Interviewer: The binder covers a mostly helical surface of a heavy-metal-associated domain-containing protein from the Parcubacteria group, where hydrophobic side chains lie beside acidic ones.

The target reads: MPSKSMATSTFKVLHLDCQSCAMVMEGICEDTAGVTKAEVNSGKRIIVVEHEESVTPTALKQALDAEGYPVEVLTTPL

The starting antibody Fv reads: VH: EVQLVESGGGLVKPGGSLKLSCTASGFNVYYRNLSWVRQTPEKRLEWVAFIKKGSGEKYYPDTVKGRFTISRDNAENTLYLQMSSLKSEDTAIYYCARDEHHFLKYWGLGTTLTVSS VL: DIQMTQSPSSLSASLGGRVTITCKASQDIDLRLAWYQHKPGKGPRLLIHYAAISLPGIPSRFSGSGSGRDYSFSISNLEPEDVATYYCLQRYDGMSFGAGTKLELK

A model of the two together, with the target as the first chain:
């Protein structure tokens, strides 16, 4: 099978009201086909998503926004 | 629309075998974590098998390990539970279920296994 | 294995009332707890996940709270459709359900 190229996308979390909310955001991202891991860093107010290159940052933003977790795509990690 | 439909339940004598099926629609079984959960006559819910999305890594509780096998057929979009060495304690309603956000959100209606002499 | 101790095993309450069900885990499960409603002839219905977050379409009279090992689930303004058995589930390590709470209206 051909190997798949992997990428990392980072998003600024605009509202982080509770720890449970952070866990839901990770789950939303990880439900997307091609995502392997998502992790919220509450101190930096970011979510970092590891995924196949075929997954776009826009698709991840749309999934989070649709469930009421607004984010901004960050073009520079950290 | 996500749907899960179990089939294959019935009456089996102790020591027998049975294979349950769960046909999925609205998603591809390869991309989602899937489980079998049973409800005993005492109304307890018990997890009995789990298969991980992608890799297909499988997990079982000790109560069924070595006797039950979860598997999937991606072409038929179907999840299976092969049960062998059945005991009266395996009598239950068997549900297949799918994760969403790491919890079992979608469930079938169940199929009943009765293990009796 | 993580054991979930659910209390009480049964409840009888009046229409319009409020009930509370608790689950205690044998170890810290870090909010990885869900609440389900189960009626005969149907699959369980996921009401709340991550201890306190309601699923889309779940009435606001269902609520959850807790952390660490100790979790609570409440139903306010009880309605006839709430007659069911309720279960907690942990997903921290493997899967374990509470023994269930049968809710009846008096």
């Amino acid at each position: 099978m051909p190997s798949k190229s992997m990428a990392t996308s980072t998003f600024k979390v605009l509202h982080l009201d509770c720890q449970s909310c952070a866990m839901v955001m990770e789950g939303i991202c990880e439900d997307t086909a091609g995502v392997t891991k998502a992790e919220v860093n509450s101190g930096k107010r970011i979510i970092v998503v590891e995924h196949e290159e075929s997954v776009t940052p826009t698709a991840l933003k749309q999934a989070l926004d649709a469930e009421g977790y607004p984010v901004e795509v960050l073009t520079t990690p950290l | 629309e996500v749907q899960l439909v179990e089939s294959g339940g019935g009456l089996v004598k102790p020591g027998g075998s049975l294979k349950l099926s769960c046909t999925a629609s609205g998603f591809n079984v390869y991309y989602r974590n899937l489980s079998w959960v049973r409800q005993t006559p005492e109304k307890r819910l018990e997890w009995v098998a789990f298969i991980k999305k992608g890799s297909g890594e499988k997990y079982y509780p000790d109560t069924v390990k070595g006797r039950f096998t979860i598997s999937r057929d991606n072409a038929e979009n179907t999840l299976y539970l092969q049960m062998s060495s059945l005991k009266s304690e395996d009598t239950a309603i068997y549900y297949c279920a799918r994760d969403e956000h790491h919890f079992l959100k979608y469930w079938g209606l169940g199929t009943t296994l009765t293990v009796s002499s | 294995d993580i054991q979930m101790t659910q209390s009480p095993s049964s409840l009888s309450a009046s229409l319009g009332g409020r009930v509370t069900i608790t689950c205690k885990a044998s170890q810290d499960i870090d909010l990885r707890l869900a609440w389900y409603q189960h009626k005969p002839g149907k699959g369980p219905r996921l009401l709340i996940h991550y201890a306190a977050i309601s699923l889309p379409g779940i009435p606001s009279r269902f609520s959850g709270s807790g952390s660490g090992r100790d979790y609570s689930f409440s139903i306010s303004n009880l309605e006839p459709e709430d007659v069911a058995t309720y279960y907690c589930l942990q997903r921290y390590d493997g899967m374990s359900f509470g023994a269930g709470t049968k809710l009846e209206l008096k």

Where do they meet?

Designer: Numbering each chain sequentially, the light chain covers target Gln19, Ser20, Met23 and Val24, and the heavy chain meets the stretch from target Gly27 to Ala33. All structures and binding outcomes here are computed estimates, not measurements.

Interviewer: In the first trial, would light Leu31Asp, Arg32Gln and Ile53Val strengthen binding?

Designer: No, predicted binding weakens greatly, with no reliable pose. Light Leu31 normally rests on target Gln19 and Met23, and light Ile53 on target Ser20 and Val24, while light Arg32 only grazes Met23. Adding an acid and trimming a side chain may spoil that packing.

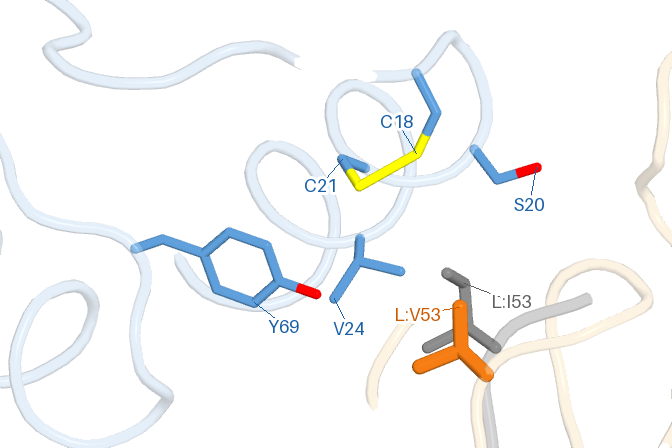
Light Ile53Val appears near target Ser20 and Val24, with the old side chain gray, the new orange and target residues blue. Only one of the repeated predictions is pictured each time, with dashes for its possible hydrogen bonds; the description keeps to bonds found in a majority of the models.

Interviewer: Assume light Tyr50Phe, in CDR-L2. Is binding predicted to drop?

Designer: No, it is predicted to stay level. Both rings contact target Ser20, Met23 and Val24, and the backbone hydrogen bond to Ser20 persists. The hydroxyl seems dispensable, though tyrosine stays.

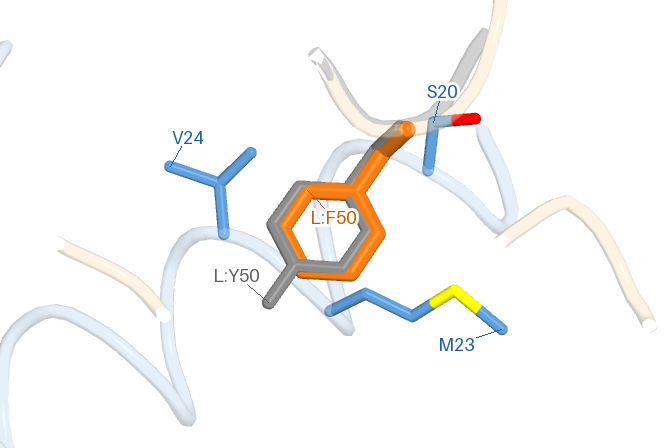
Light Tyr50Phe is shown with target Ser20, Met23 and Val24.

Interviewer: What's the likely effect of heavy Tyr31Phe and Arg32Tyr with light Asp30Asn?

Designer: Likely a large loss, with the binder's placement uncertain. Tyrosine cannot reproduce heavy Arg32's salt bridge to target Asp31, which is one possible cause. Heavy Tyr31, against target Ala33, and light Asp30, brushing target Met23, change too.

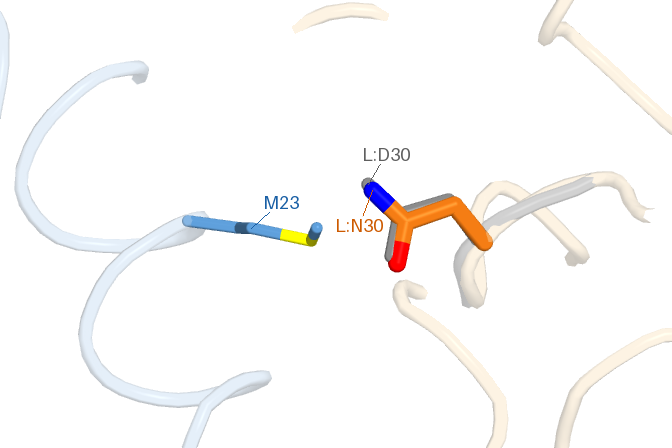
Light Asp30Asn is laid onto the earlier pose beside target Met23.

Interviewer: Following light Ala52Ile, how does the binder compare with the working design?

Designer: It binds better in the prediction and becomes the working design. Alanine makes no lasting contact, whereas isoleucine reaches target Ser20, probably extending the packing surface of CDR-L2.

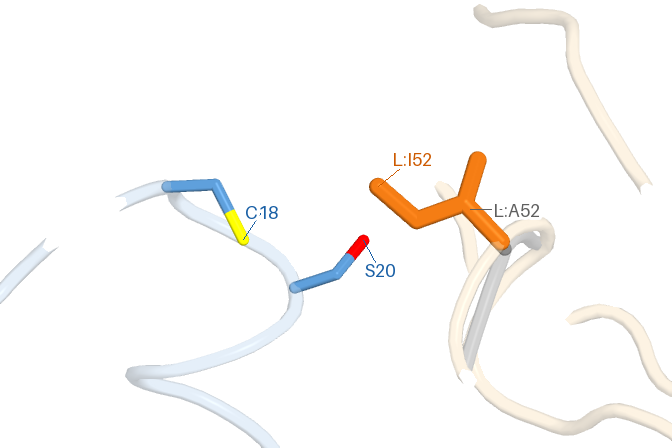
Light Ala52Ile is shown with target Cys18 and Ser20.

Interviewer: What would you expect light Leu31Trp and Ile52Leu to do to binding?

Designer: I expect them to weaken it. The tryptophan adds target Ser20 to its contacts, but light Leu52 only skims that serine and light Tyr50 stops packing against it. New contacts from light Ile53 to target Cys18 and Cys21 apparently don't compensate.

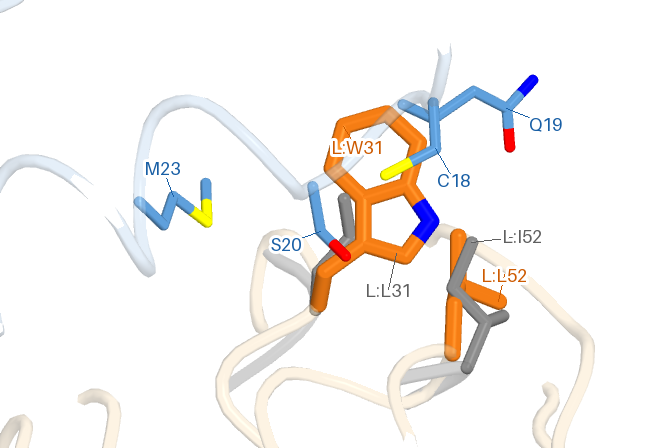
Light Leu31Trp and Ile52Leu appear with target Gln19, Ser20 and Met23.

Interviewer: If the binder carried heavy His101Asn with light Tyr50Ser and Ile52Tyr, would binding get stronger?

Designer: No, it is modelled as far weaker, without a dependable pose. Heavy His101, in CDR-H3, ordinarily lies against target Gly27 and Ile28 and hydrogen-bonds to target Asp31 and Glu67. Replacing it while reshaping the light chain's packing around target Ser20 may disturb both chains' hold.

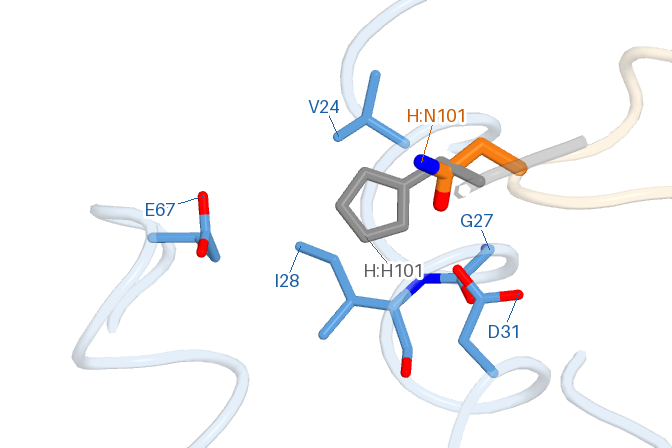
Heavy His101Asn is shown with target Ile28, Asp31 and Glu67.

Interviewer: Assume heavy His101Tyr alone. Is binding predicted to drop?

Designer: Yes, it is predicted to drop sharply. The larger ring may not fit histidine's place in this design, but there is no trustworthy pose to check.

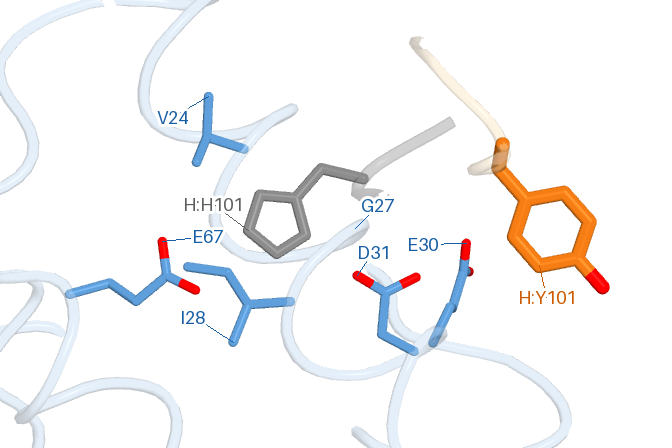
Heavy His101Tyr is overlaid on the earlier pose near target Gly27, Ile28 and Asp31.

Interviewer: What's the likely effect of heavy Gly54Glu and His101Tyr with light Ile29Val?

Designer: A large predicted loss, again without a settled pose. Neither heavy Gly54 nor light Ile29 steadily touches the target beforehand, and the tyrosine alone gives a similar loss, so it is the likeliest cause.

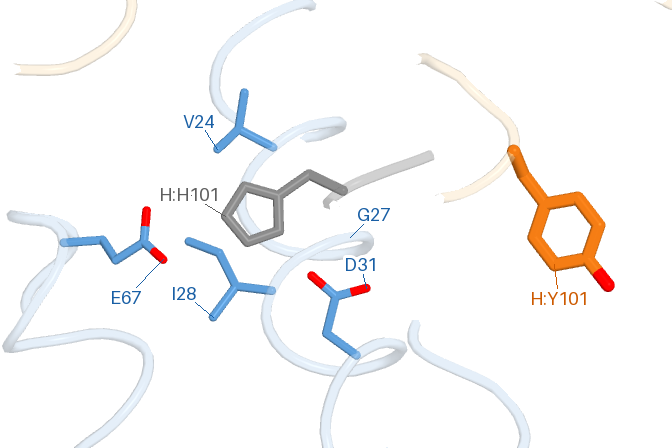
Heavy His101Tyr is placed on the earlier pose near target Val24, Asp31 and Glu67.

Interviewer: Following heavy Gly54Glu and His102Arg with light His49Met, how does the binder compare?

Designer: It is predicted to bind far better, and all three substitutions carry forward. Heavy His102 contacts only target Glu30. Arginine, longer and positively charged, forms salt bridges with target Glu26 and Glu30 and hydrogen-bonds to the backbone of target Ala38.

In CDR-H2, heavy Glu54 meets target Ala33 and bonds to the target's Gly34 backbone, despite like-charged target Glu52 nearby, while heavy Lys53 gains a bond to the target's Thr32 backbone. Light Met49, in the framework, keeps the contact with target Val24. This trial cannot apportion the credit.

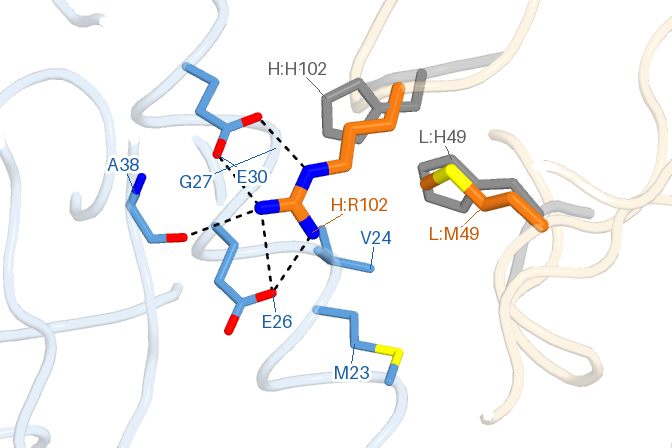
Heavy His102Arg and light His49Met appear with target Val24, Glu26, Glu30 and Ala38.

Interviewer: What would you expect from heavy Arg102Gly with light Arg32Met and Ile53Val?

Designer: Much weaker predicted binding, and no credible pose. Glycine cannot bridge the target glutamates, which probably matters. Light Arg32's marginal contacts and light Ile53's packing may also suffer.

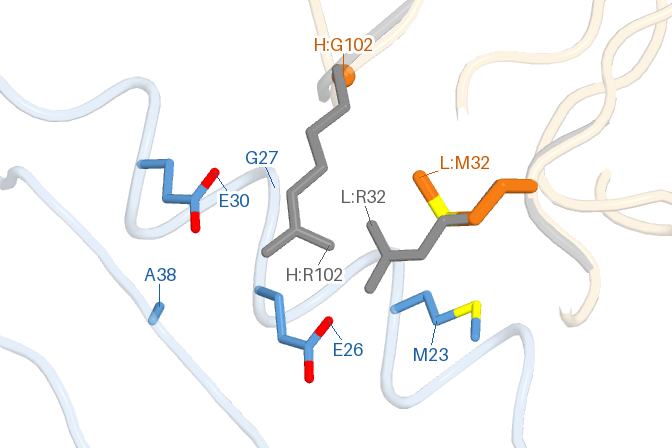
Heavy Arg102Gly and light Arg32Met are laid onto the earlier pose near target Met23, Glu26 and Glu30.

Interviewer: With heavy Arg102His and light Ile52Asp, would binding get stronger?

Designer: No, the computed binding weakens. Histidine hydrogen-bonds to target Glu30, but the salt bridges disappear. Light Asp52 trades packing on target Ser20 for hydrogen bonds to it and neighbouring Gln19, seemingly too little in return.

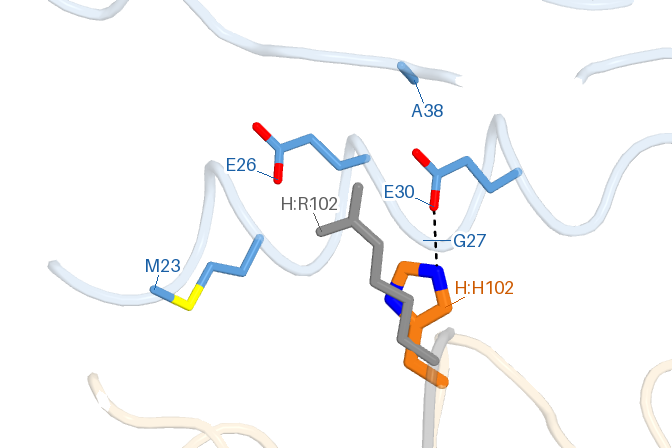
Heavy Arg102His is shown with target Glu26, Glu30 and Ala38.

Interviewer: Assume heavy Glu100Lys and His101Tyr. Is binding predicted to drop?

Designer: No, it is predicted to rise, and both join the working design. Tyrosine gives up histidine's side-chain bond to target Asp31 but lies against target Val24, Ile28 and Glu67, still hydrogen-bonding to Glu67. Light Asp30 gains a bond to target Gln19.

Heavy Lys100 scarcely touches target Asp31 and Glu67, yet its charge should suit them better than glutamate's. Either the lysine or the three substitutions adopted before it may explain why tyrosine is now tolerated.

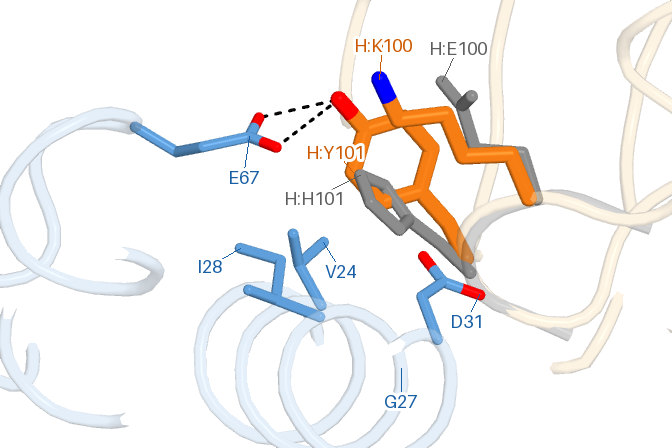
Heavy Glu100Lys and His101Tyr appear with target Val24, Ile28, Asp31 and Glu67.

Interviewer: What's the likely effect of heavy Tyr101Asn?

Designer: Likely no real change, so tyrosine remains. Asparagine loses target Ile28 and Glu67, but contacts target Val24 and Gly27 and bonds to Val24's backbone. Its own backbone still bonds to target Asp31, and the ring appears unnecessary.

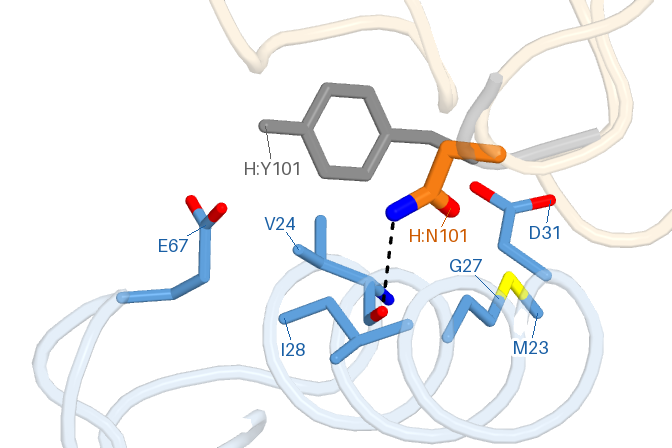
Heavy Tyr101Asn is shown with target Val24, Gly27 and Asp31.

Interviewer: Following heavy Arg102His alone, how does the binder compare?

Designer: It is predicted to bind worse. Histidine keeps touching target Glu30 but loses the salt bridges and the bond to target Ala38. This isolates arginine's contribution, probably its reach and charge.

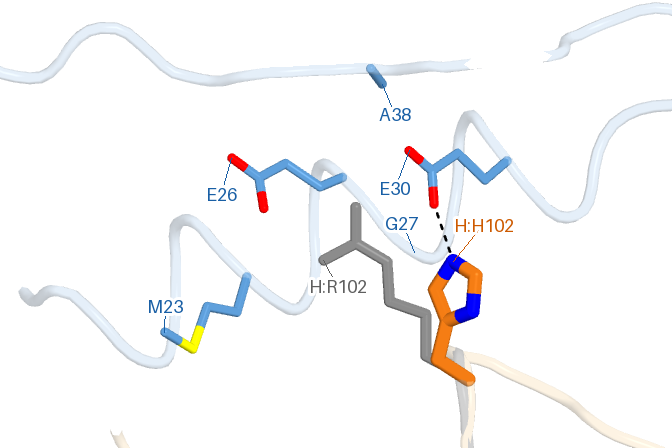
Heavy Arg102His appears beside target Glu26, Glu30 and Ala38.

Interviewer: What would you expect heavy Tyr30Val to do, if anything?

Designer: Probably nothing, and it isn't adopted. This CDR-H1 tyrosine only brushes target Lys4 and valine makes no steady contact, so little seems at stake.

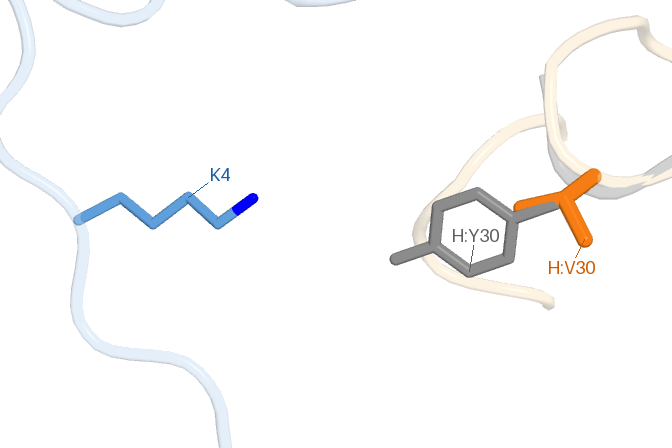
Heavy Tyr30Val is shown with target Lys4.

Interviewer: If the binder carried light Leu31Val, would binding get stronger?

Designer: No, predicted binding stays about the same, and leucine is kept. Valine still covers target Gln19 and Met23, and light Arg32 now settles against Met23. A smaller hydrophobic residue apparently suffices here in CDR-L1.

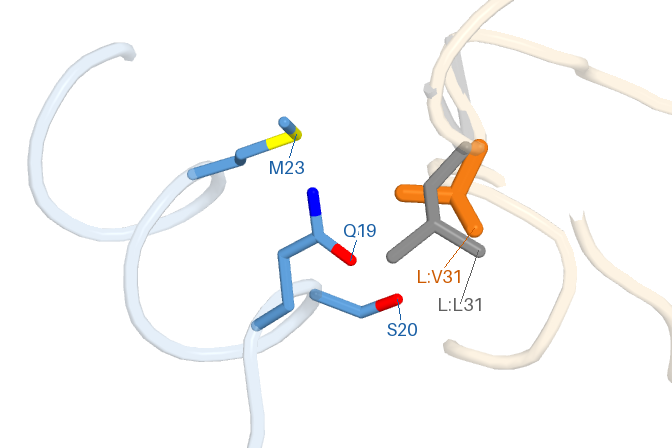
Light Leu31Val appears with target Gln19, Ser20 and Met23.

Interviewer: Assume heavy Arg32Asn and light Tyr50Ile. Is binding predicted to drop?

Designer: Yes, it is predicted to drop. Asparagine loses arginine's hydrogen bond to the backbone of target Asp31. Light Ile50 preserves tyrosine's contacts, but light Met49 leaves target Val24, and heavy Tyr101 shifts its packing from target Glu67 toward Gly27 and Asp31. Either substitution could be responsible.

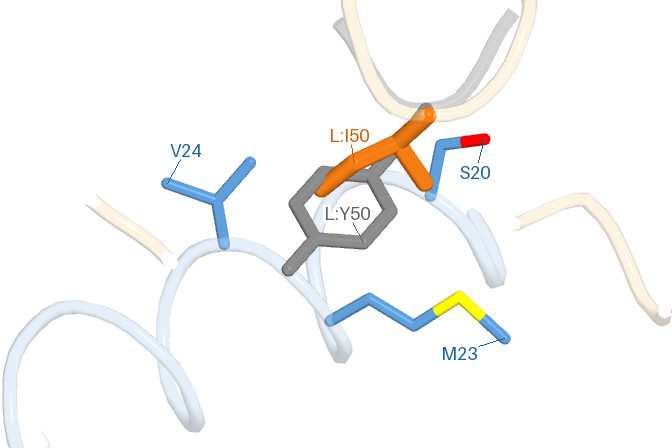
Light Tyr50Ile is shown with target Ser20, Met23 and Val24.

Interviewer: Which design comes out best overall?

Designer: The one carrying heavy Gly54Glu, Glu100Lys, His101Tyr and His102Arg with light His49Met and Ala52Ile. It is predicted to bind far better than the start.

Its sequence is: VH: EVQLVESGGGLVKPGGSLKLSCTASGFNVYYRNLSWVRQTPEKRLEWVAFIKKESGEKYYPDTVKGRFTISRDNAENTLYLQMSSLKSEDTAIYYCARDKYRFLKYWGLGTTLTVSS VL: DIQMTQSPSSLSASLGGRVTITCKASQDIDLRLAWYQHKPGKGPRLLIMYAIISLPGIPSRFSGSGSGRDYSFSISNLEPEDVATYYCLQRYDGMSFGAGTKLELK

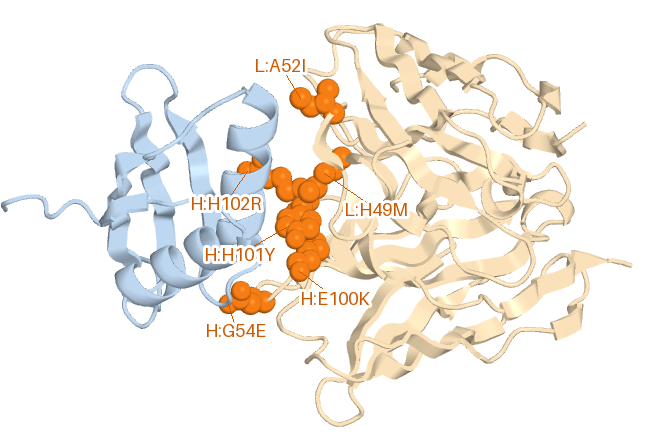
The whole final complex shows the target pale blue, the binder pale orange and the changed side chains as orange spheres.

Interviewer: What does this target want from a binder?

Designer: The predictions favor hydrophobic packing around target Ser20, Met23 and Val24: isoleucine at light 52, tyrosine or phenylalanine at light 50, and leucine or valine at light 31. Light Met49 and Ile53 share that patch, though neither is tested alone.

On the acidic side, they favor arginine at heavy 102, bridging target Glu26 and Glu30, and possibly lysine at heavy 100. Heavy Arg32, Lys53 and Glu54 supply hydrogen bonds to the target's backbone. Heavy 101 holds target Asp31 through its own backbone and accepts tyrosine or asparagine in the final setting.

They argue against shortening heavy Arg102, against combinations that replace heavy Arg32 or put aspartate into the light chain's hydrophobic patch, and against introducing heavy Tyr101 without regard to the residues around it.